# Mutating a nanobody against a Geminicoccus DUF7696 protein

The target is a DUF7696 family protein from Geminicoccus, or possibly one domain of it. The site combines a helical surface with a neighbouring stretch of strand and loop near the N-terminus.

Target sequence: MTGIKVRSELSDEPVDIYSEAWRHECECRYVLDGLHSKESRNRWLYGSPDGAQPADGNFPRGCVAKIRGVEAADRIKAGVLDIIQSRKTRAAASS

Starting nanobody (VHH): DVQLVESGGGLVQPGGSLRLSCAASESILRYARMAWYRQGPGEQRELVAVIGSIGNTKYADSVKGRFTISRDNAKNMVYLLMSNLRPEDTAVYYCNRFDDGPWGQGTQVTVSS

In silico complex, binder last:
Amino acid sequence: MTGIKVRSELSDEPVDIYSEAWRHECECRYVLDGLHSKESRNRWLYGSPDGAQPADGNFPRGCVAKIRGVEAADRIKAGVLDIIQSRKTRAAASS
Amino acid sequence: DVQLVESGGGLVQPGGSLRLSCAASESILRYARMAWYRQGPGEQRELVAVIGSIGNTKYADSVKGRFTISRDNAKNMVYLLMSNLRPEDTAVYYCNRFDDGPWGQGTQVTVSS
Repeated sequence: MTGIKVRSELSDEPVDIYSEAWRHECECRYVLDGLHSKESRNRWLYGSPDGAQPADGNFPRGCVAKIRGVEAADRIKAGVLDIIQSRKTRAAASS
Repeated sequence: DVQLVESGGGLVQPGGSLRLSCAASESILRYARMAWYRQGPGEQRELVAVIGSIGNTKYADSVKGRFTISRDNAKNMVYLLMSNLRPEDTAVYYCNRFDDGPWGQGTQVTVSS
């Protein structure tokens, strides 16, 4: 089943659906499209609706920053923002 | 509040090379989509290169094959390696978050014999 590819919204290139790159993108898409507010996304990633990062690094239980570390949460946030920008660019090109 | 500081510009002869640096004040930018822009004398600011959150890059046609954008997330730095420089590359170069943010002072690149 190797060679099954889909178009990446992060890279604007084909990506193998079994790759780590695609797994990362799917998580970003879930955060963007499956969580319906900025506050929900912040809570998912950082444990608070405003996305505040505690000075002592002790994030609330259940968020990405606590479970996987703040670098993982930051990486997902950046990917979400990239997808938003890619969609804007494609929308402008289609008009 | 994010501050971006460009450096590494200078006077160089045609065919020469320079590496520009962009230092960000906050770690939350280490995966952000970042870009280099330039503004030549009497011209509008134009996009030169983009680097996305997964390291994907895009370049303006005028610099493709000569310029390389890169990032070091551990150091919170973005770079522009410029090779085979030409007089038309003379400009003030700026780094910025793609589609956002205030502009820094920029760094002057002058390519002249």

Every structure here is a prediction, and every outcome is inferred from those predictions rather than measured. Numbering is sequential along each chain and follows no antibody scheme. Mutations are always in the nanobody, and each variant is compared with the template, meaning the best design so far.

## Tyr31→Phe and Ser53→Asn

Tyr31 in CDR1 hydrogen-bonds to target Glu71 and lies against Asp74 and Arg75. Ser53 in CDR2 touches target Ala78 and hydrogen-bonds to Asp82 through both backbone and side chain.

Predicted affinity falls sharply, and no reliable complex emerges. Either the missing tyrosine hydroxyl or the bulkier asparagine could be responsible.

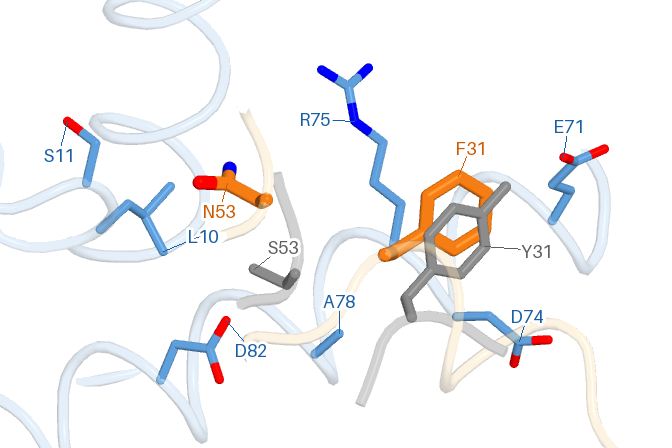
Tyr31→Phe and Ser53→Asn near target Glu71 and Asp82, with old side chains gray, new ones orange and target residues blue. Dashes in these pictures mark polar contacts in a single prediction; the discussion ignores those that don't recur across predictions.

## Ser53→Gly and Asn56→Ser

Ser53 engages target Asp82, while Asn56, also in CDR2, bonds to the target's Leu10 backbone and rests on Ser11.

The pair is predicted to impair binding severely. The binder's placement becomes uncertain, perhaps because both mutations remove or shorten a hydrogen-bonding side chain.

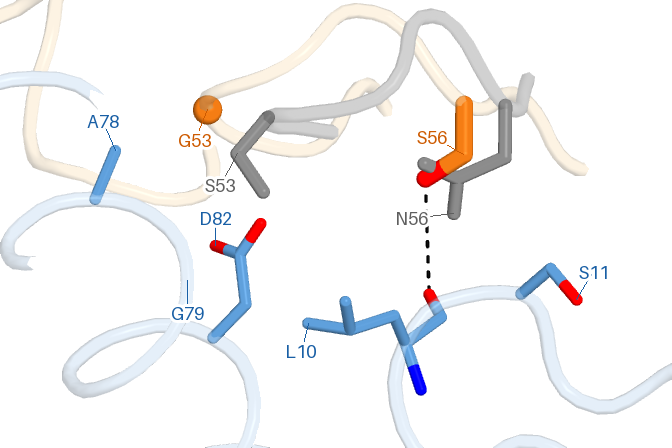
Ser53→Gly and Asn56→Ser near target Leu10, Ser11 and Asp82.

## Arg30→Tyr and Asp99→Leu

Arg30 in CDR1 forms salt bridges with target Glu71 and Asp74. Asp99 in CDR3 only grazes target Gln85.

Predicted binding is reduced, with no dependable pose. Losing a positive charge beside acidic residues is a plausible cause, though Leu99 may contribute.

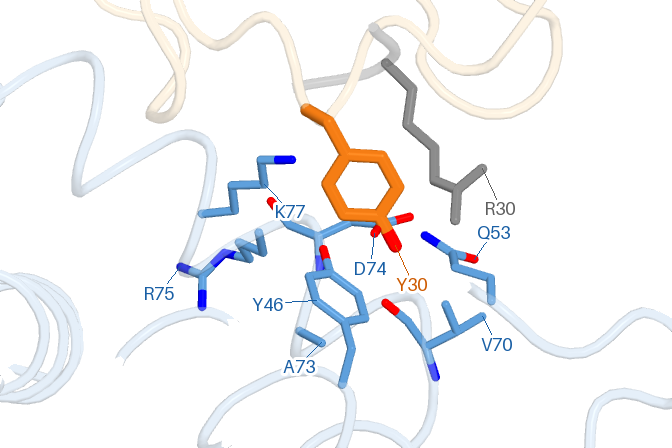
Arg30→Tyr near target Asp74 and Lys77, with the variant overlaid on the earlier pose.

## Arg33→Pro

Arg33 in CDR1 makes a salt bridge with target Asp82, hydrogen-bonds to that residue's backbone and to Ser86, and lies against Gln85.

This mutation is expected to hurt badly. The model finds no convincing arrangement, probably because proline has neither the charge nor the hydrogen-bond donors of arginine.

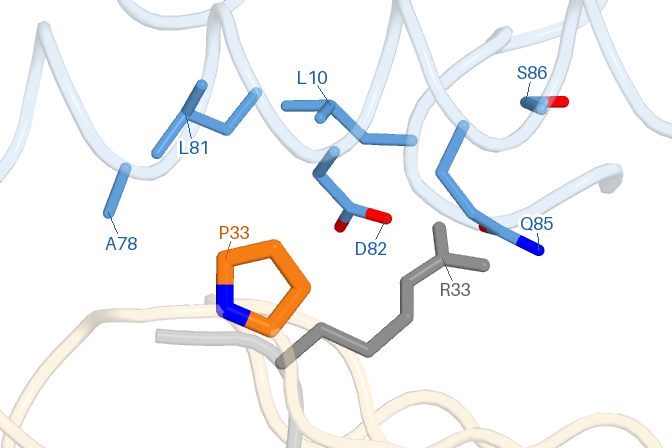
Arg33→Pro near target Asp82, Gln85 and Ser86.

## Arg30→Asn and Arg33→Ser

These arginines supply the salt bridges to the target helix, Arg30 to Glu71 and Asp74, and Arg33 to Asp82.

Predicted affinity is far lower, and the pose is unresolved. Short, neutral polar groups apparently cannot replace both long cations at once.

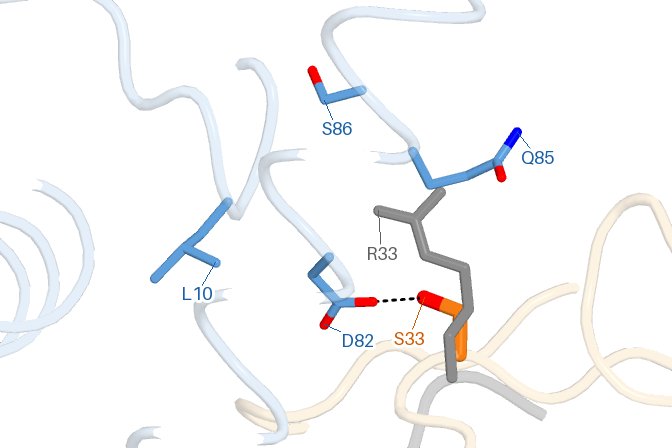
Arg33→Ser near target Asp82, Gln85 and Ser86.

## Arg30→Ala and Ser53→Thr

Arg30 pairs with target Glu71 and Asp74, and Ser53 sits against Ala78 while bonding to Asp82.

Predicted binding is greatly reduced, leaving no trustworthy structure. Threonine keeps a hydroxyl but adds a methyl that may crowd the helix; its effect cannot be separated from losing the arginine.

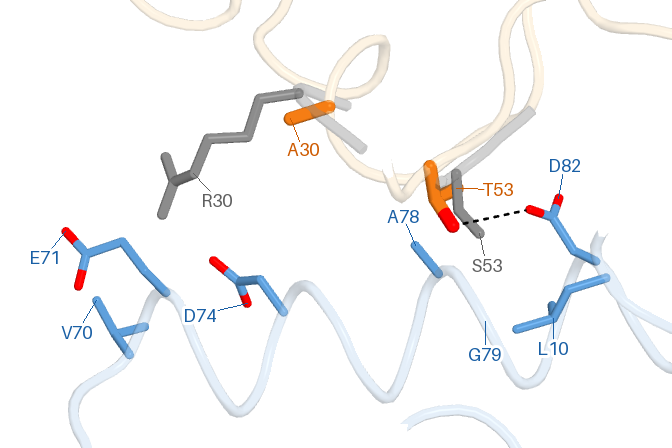
Arg30→Ala and Ser53→Thr near target Glu71, Asp74, Ala78 and Asp82.

## Ser53→Asn and Ile54→Gln

Beside the Ser53 bonds to target Asp82, Ile54 in CDR2 nestles against target Leu10 and Ser11.

Together the mutations are predicted to impair binding heavily. No clear pose remains. Asparagine may fit poorly, and glutamine brings a polar amide to a partly hydrophobic contact.

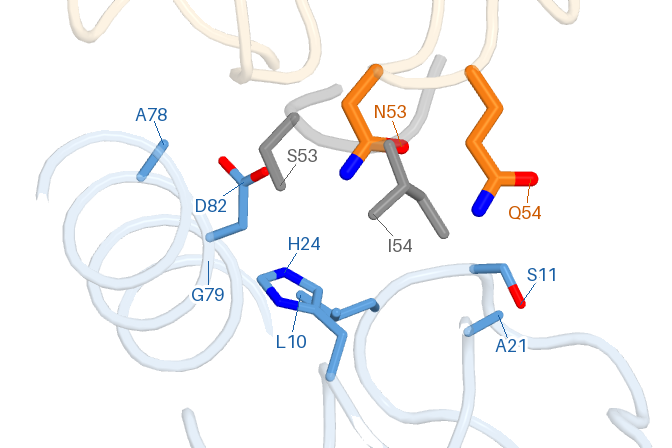
Ser53→Asn and Ile54→Gln near target Leu10, Ser11 and Asp82.

## Gly52→Tyr

Gly52 in CDR2 has only a marginal contact with target Asp82.

Predicted affinity rises, and this variant becomes the template. Tyr52 lies across target Leu10, Ser11 and Asp12, probably filling space that glycine leaves empty. The pose also shifts: binder Ile28 meets target Lys77 and Ala78, Arg30 loses its Asp74 salt bridge, and Arg33 rearranges its contacts with Asp82.

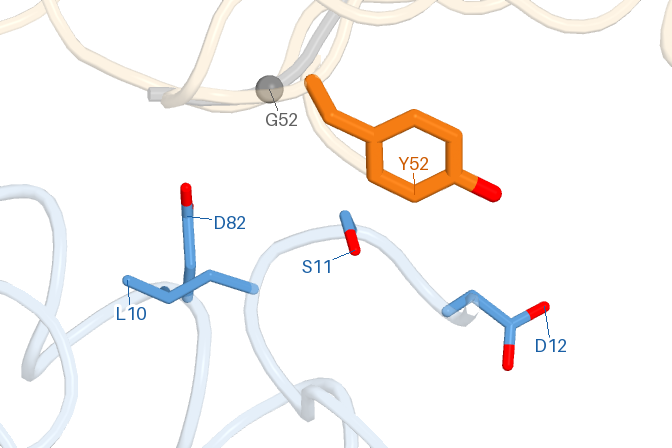
Gly52→Tyr near target Leu10, Ser11 and Asp12.

## Leu29→Ser

Leu29 in CDR1 has no consistent target contact in this template.

The mutation is expected to hurt. In a shifted pose, Ser29 touches target Asp74 and Arg30 reaches Tyr46 and the Gly51 backbone. However, binder Ile28 leaves target Lys77 and Ala78, and Tyr31 loses its Glu71 bond. This exchange does not clearly explain the drop.

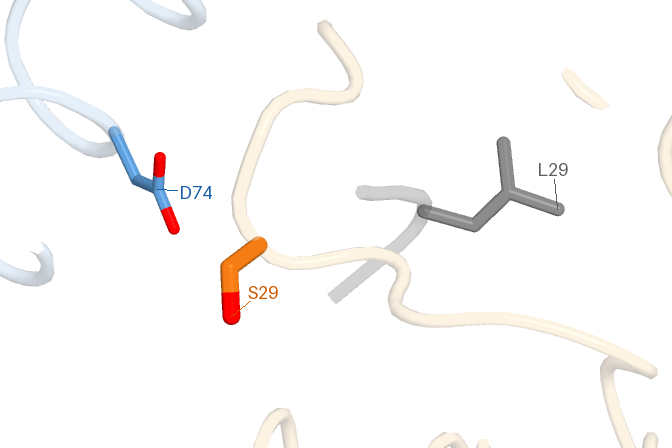
Leu29→Ser near target Asp74, with the old binder overlaid on the new pose.

## Ala32→Gly

Ala32 in CDR1 just brushes target Ala78 and Asp82.

Predicted binding is greatly improved, so Gly32 joins Tyr52 in the template. Glycine itself only skims target Ala78, Leu81 and Asp82, but the binder resettles. Leu29 now contacts target Glu71 and Asp74, and Arg30 rests on Asp74, while the Ile28 contacts and the Tyr31 bond to Glu71 disappear. Removing the methyl may give the loop room, or backbone freedom, to sit better against the helix.

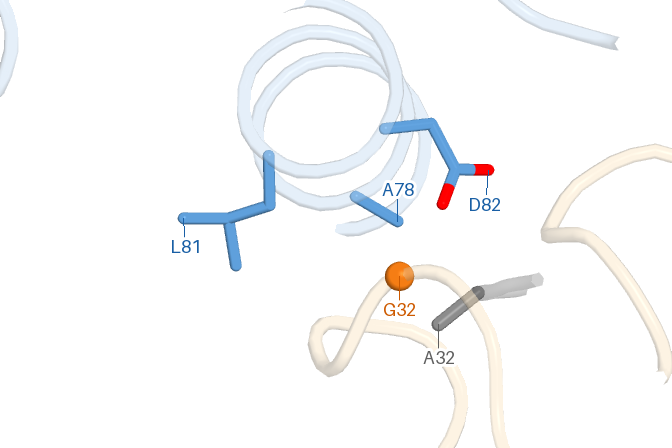
Ala32→Gly near target Ala78, Leu81 and Asp82.

## Arg30→Leu

Arg30 now lies against target Asp74, close to the similarly charged Lys77.

Predicted affinity is lower. Leu30 still touches Asp74, while binder Leu29 loses target Glu71. Arginine's attraction to this acidic area may outweigh any repulsion from the lysine.

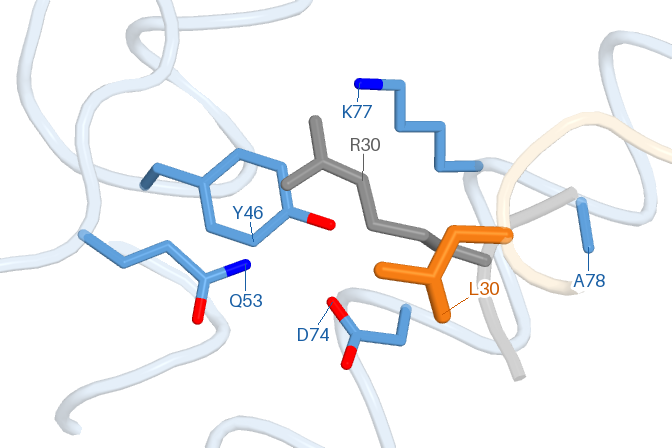
Arg30→Leu near target Asp74 and Lys77.

## Arg33→Leu

In this template, Arg33 forms salt bridges with both target Asp12 and Asp82, and still contacts Gln85 and Ser86.

Predicted affinity plunges, and no credible complex forms. Leucine, unlike proline, keeps the backbone NH, which suggests that the arginine side chain itself is needed.

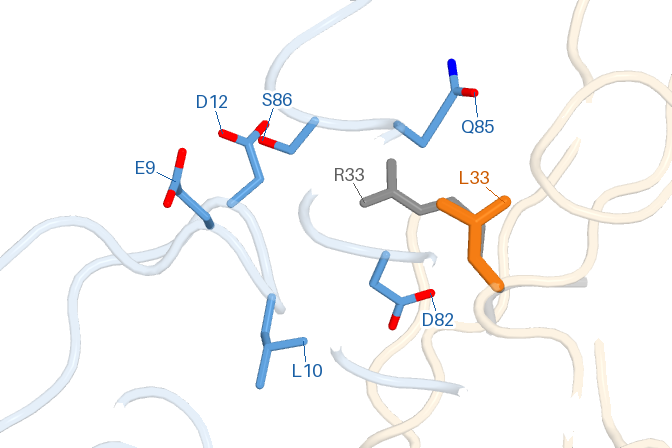
Arg33→Leu near target Asp12, Asp82 and Ser86.

## Ser53→Leu

Ser53 retains its contact with target Ala78 and its hydrogen bonds to Asp82.

Leucine is expected to hurt substantially. The pose is no longer well defined. With this position changed alone, and given the earlier pairs, the likely requirement is a very small side chain that can bond to the aspartate.

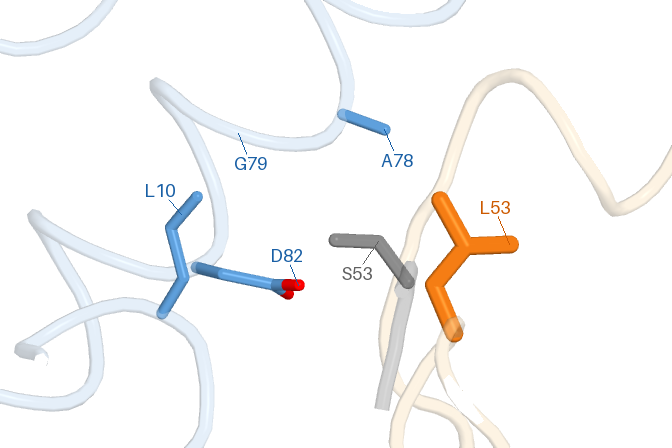
Ser53→Leu near target Ala78, Gly79 and Asp82.

## Gly32→Trp

Gly32 makes only glancing contact with target Ala78, Leu81 and Asp82.

Predicted binding is drastically reduced, without a reliable pose. If even alanine is less favorable than glycine here, an indole probably cannot fit.

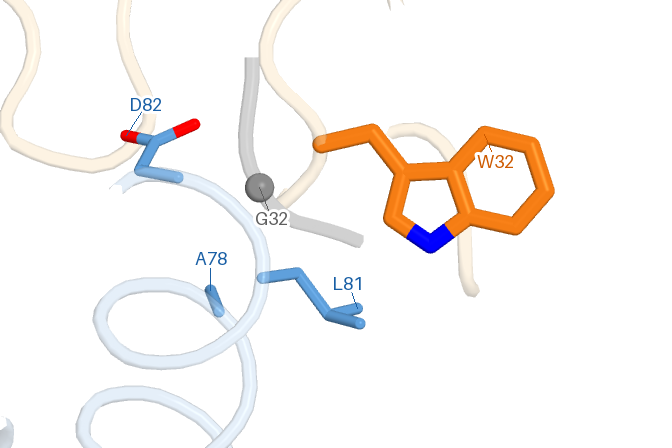
Gly32→Trp near target Ala78, Leu81 and Asp82.

## Arg30→His

The template's Arg30 again starts against target Asp74 and near Lys77.

Histidine is predicted to impair binding. It touches both residues and hydrogen-bonds to Asp74, while binder Leu29 loses target Glu71. A shorter, mostly neutral side chain seems a poor substitute even when it makes a hydrogen bond.

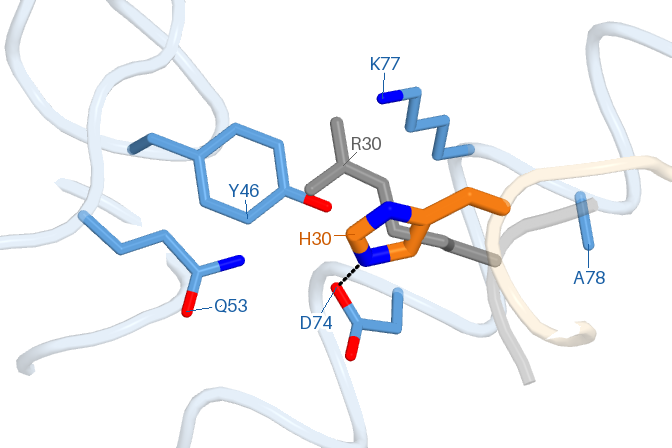
Arg30→His near target Asp74 and Lys77.

## Arg30→His and Gly32→His

Arg30 contacts target Asp74, and Gly32 skims the helix around Ala78 and Leu81.

Predicted affinity is much lower. His32 presses against those two residues and bonds to Asp82, but His30 has no lasting contact. Binder Leu29 loses target Glu71, and Arg33 loses Gln85 and its bond to the Asp82 backbone. The drop exceeds that of Arg30→His alone, suggesting that bulk at 32 displaces its neighbours.

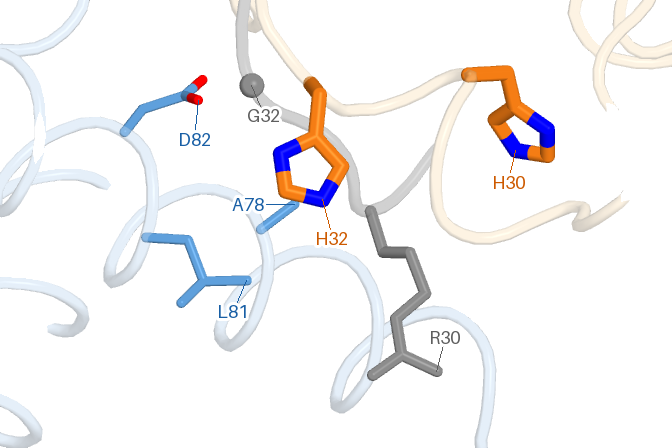
Arg30→His and Gly32→His with target Ala78, Leu81 and Asp82, the old binder overlaid on the new pose.

## Arg30→Leu and Arg97→Tyr

Arg30 rests on target Asp74, whereas Arg97 in CDR3 hardly reaches target Leu81.

The combination is expected to hurt severely, and the binder has no settled position. Arg30→Leu alone costs less, so Tyr97 probably adds harm that the faint original contact does not explain.

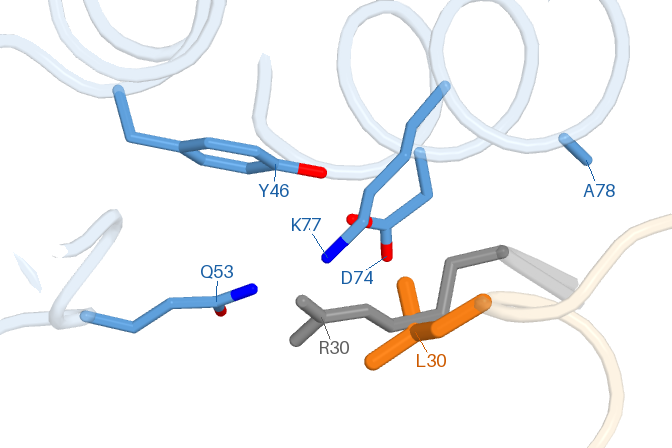
Arg30→Leu near target Asp74 and Lys77.

## Tyr52→Phe and Asn56→Ser

Tyr52 now covers target Ser11 and Asp12 and hydrogen-bonds to the latter. Asn56 touches target Ser11 and Glu13, bonding to the Ser11 backbone and to Glu13.

Predicted affinity falls steeply. Phe52 keeps only Ser11, which Ser56 scarcely reaches. Binder Ile54 also loses target Leu10, Leu29 loses Glu71, and Arg30 moves away from Lys77. The lost CDR2 hydrogen bonds are the likely cause, though neither mutation is tested alone.

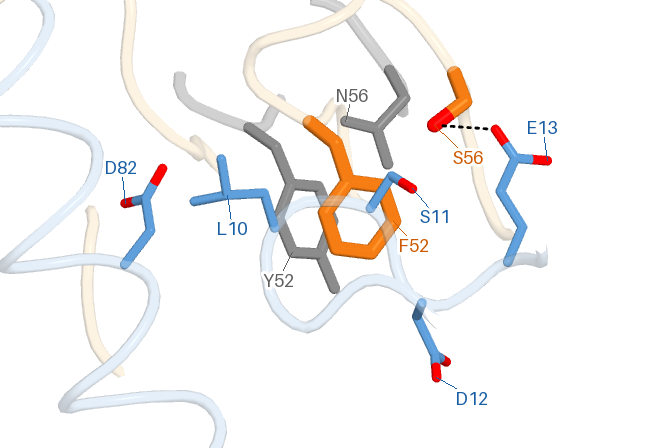
Tyr52→Phe and Asn56→Ser near target Ser11, Asp12 and Glu13.

## Leu29→Ser and Tyr31→Phe

Leu29 lies against target Glu71 and Asp74. Tyr31, no longer bonded to Glu71, only brushes target Ala78 and Leu81.

Predicted binding is improved, and both mutations are kept. Ser29 touches Asp74, Phe31 keeps the same faint contacts, and Arg30 is no longer close to target Lys77. Arg30 forms a salt bridge with Asp74, lies against Tyr46 and bonds to the Gly51 backbone, a placement that may explain the gain.

Neither mutation can take the credit alone. Both appear in earlier variants with lower predicted affinity, so their value seems to depend on the surrounding sequence.

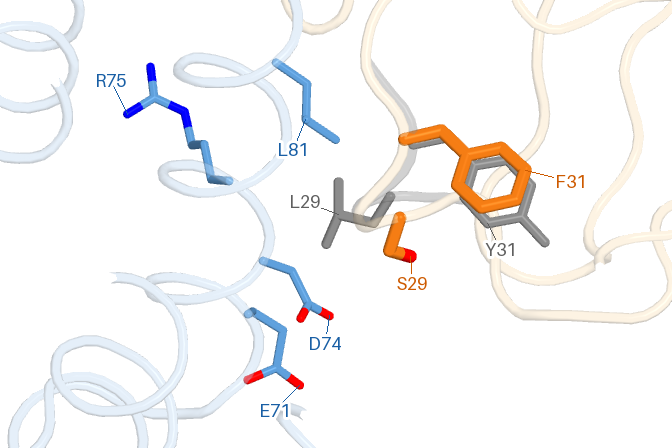
Leu29→Ser and Tyr31→Phe near target Glu71, Asp74 and Leu81.

## The resulting design

This last variant is the best overall, carrying Leu29→Ser, Tyr31→Phe, Ala32→Gly and Gly52→Tyr. Its predicted affinity is far higher than the starting nanobody's, and its interface is modelled with confidence.

Final sequence: DVQLVESGGGLVQPGGSLRLSCAASESISRFGRMAWYRQGPGEQRELVAVIYSIGNTKYADSVKGRFTISRDNAKNMVYLLMSNLRPEDTAVYYCNRFDDGPWGQGTQVTVSS

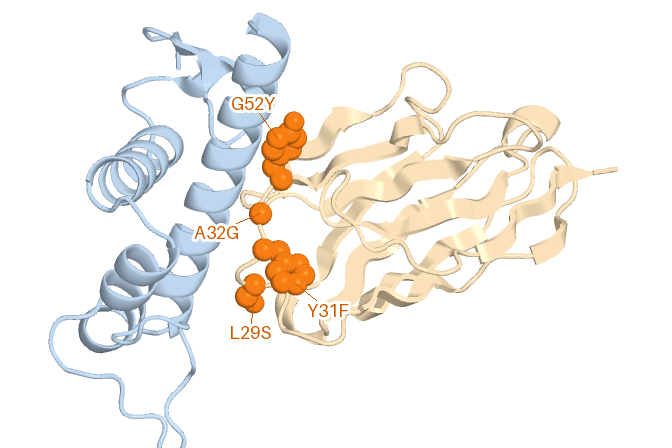
The final complex, with the target pale blue, the binder pale orange and side chains that differ from the start as orange spheres.

## What this target wants from a binder

The predictions favor long, positive side chains facing the target's aspartates. Binder Arg33 links target Asp12 and Asp82, and every replacement tried is predicted to weaken binding greatly. Arg30, beside target Asp74, is also preferred to every alternative tried.

Against the helix, the predictions favor small residues: glycine at binder position 32 and serine at 53, where it bonds to target Asp82. Ser29 and Phe31 are favored as a pair in the final background only.

Along the target's strand and loop, the favored CDR2 combines packing with hydrogen bonds. Tyr52 engages target Asp12, Ile54 covers Leu10 and Ser11, and Asn56 bonds to the Ser11 backbone, although the evidence for 54 and 56 comes only from double mutants. At the edges, binder Lys58 contacts target Asp12 and Phe98 contacts Gln85, but neither is varied.

The predictions argue against neutralizing Arg30 or Arg33, adding bulk at 32 or 53, and trimming the polar groups at 52 and 56 together. They also caution against judging a position by its own contacts, since the largest predicted gain comes from a glycine that hardly meets the target.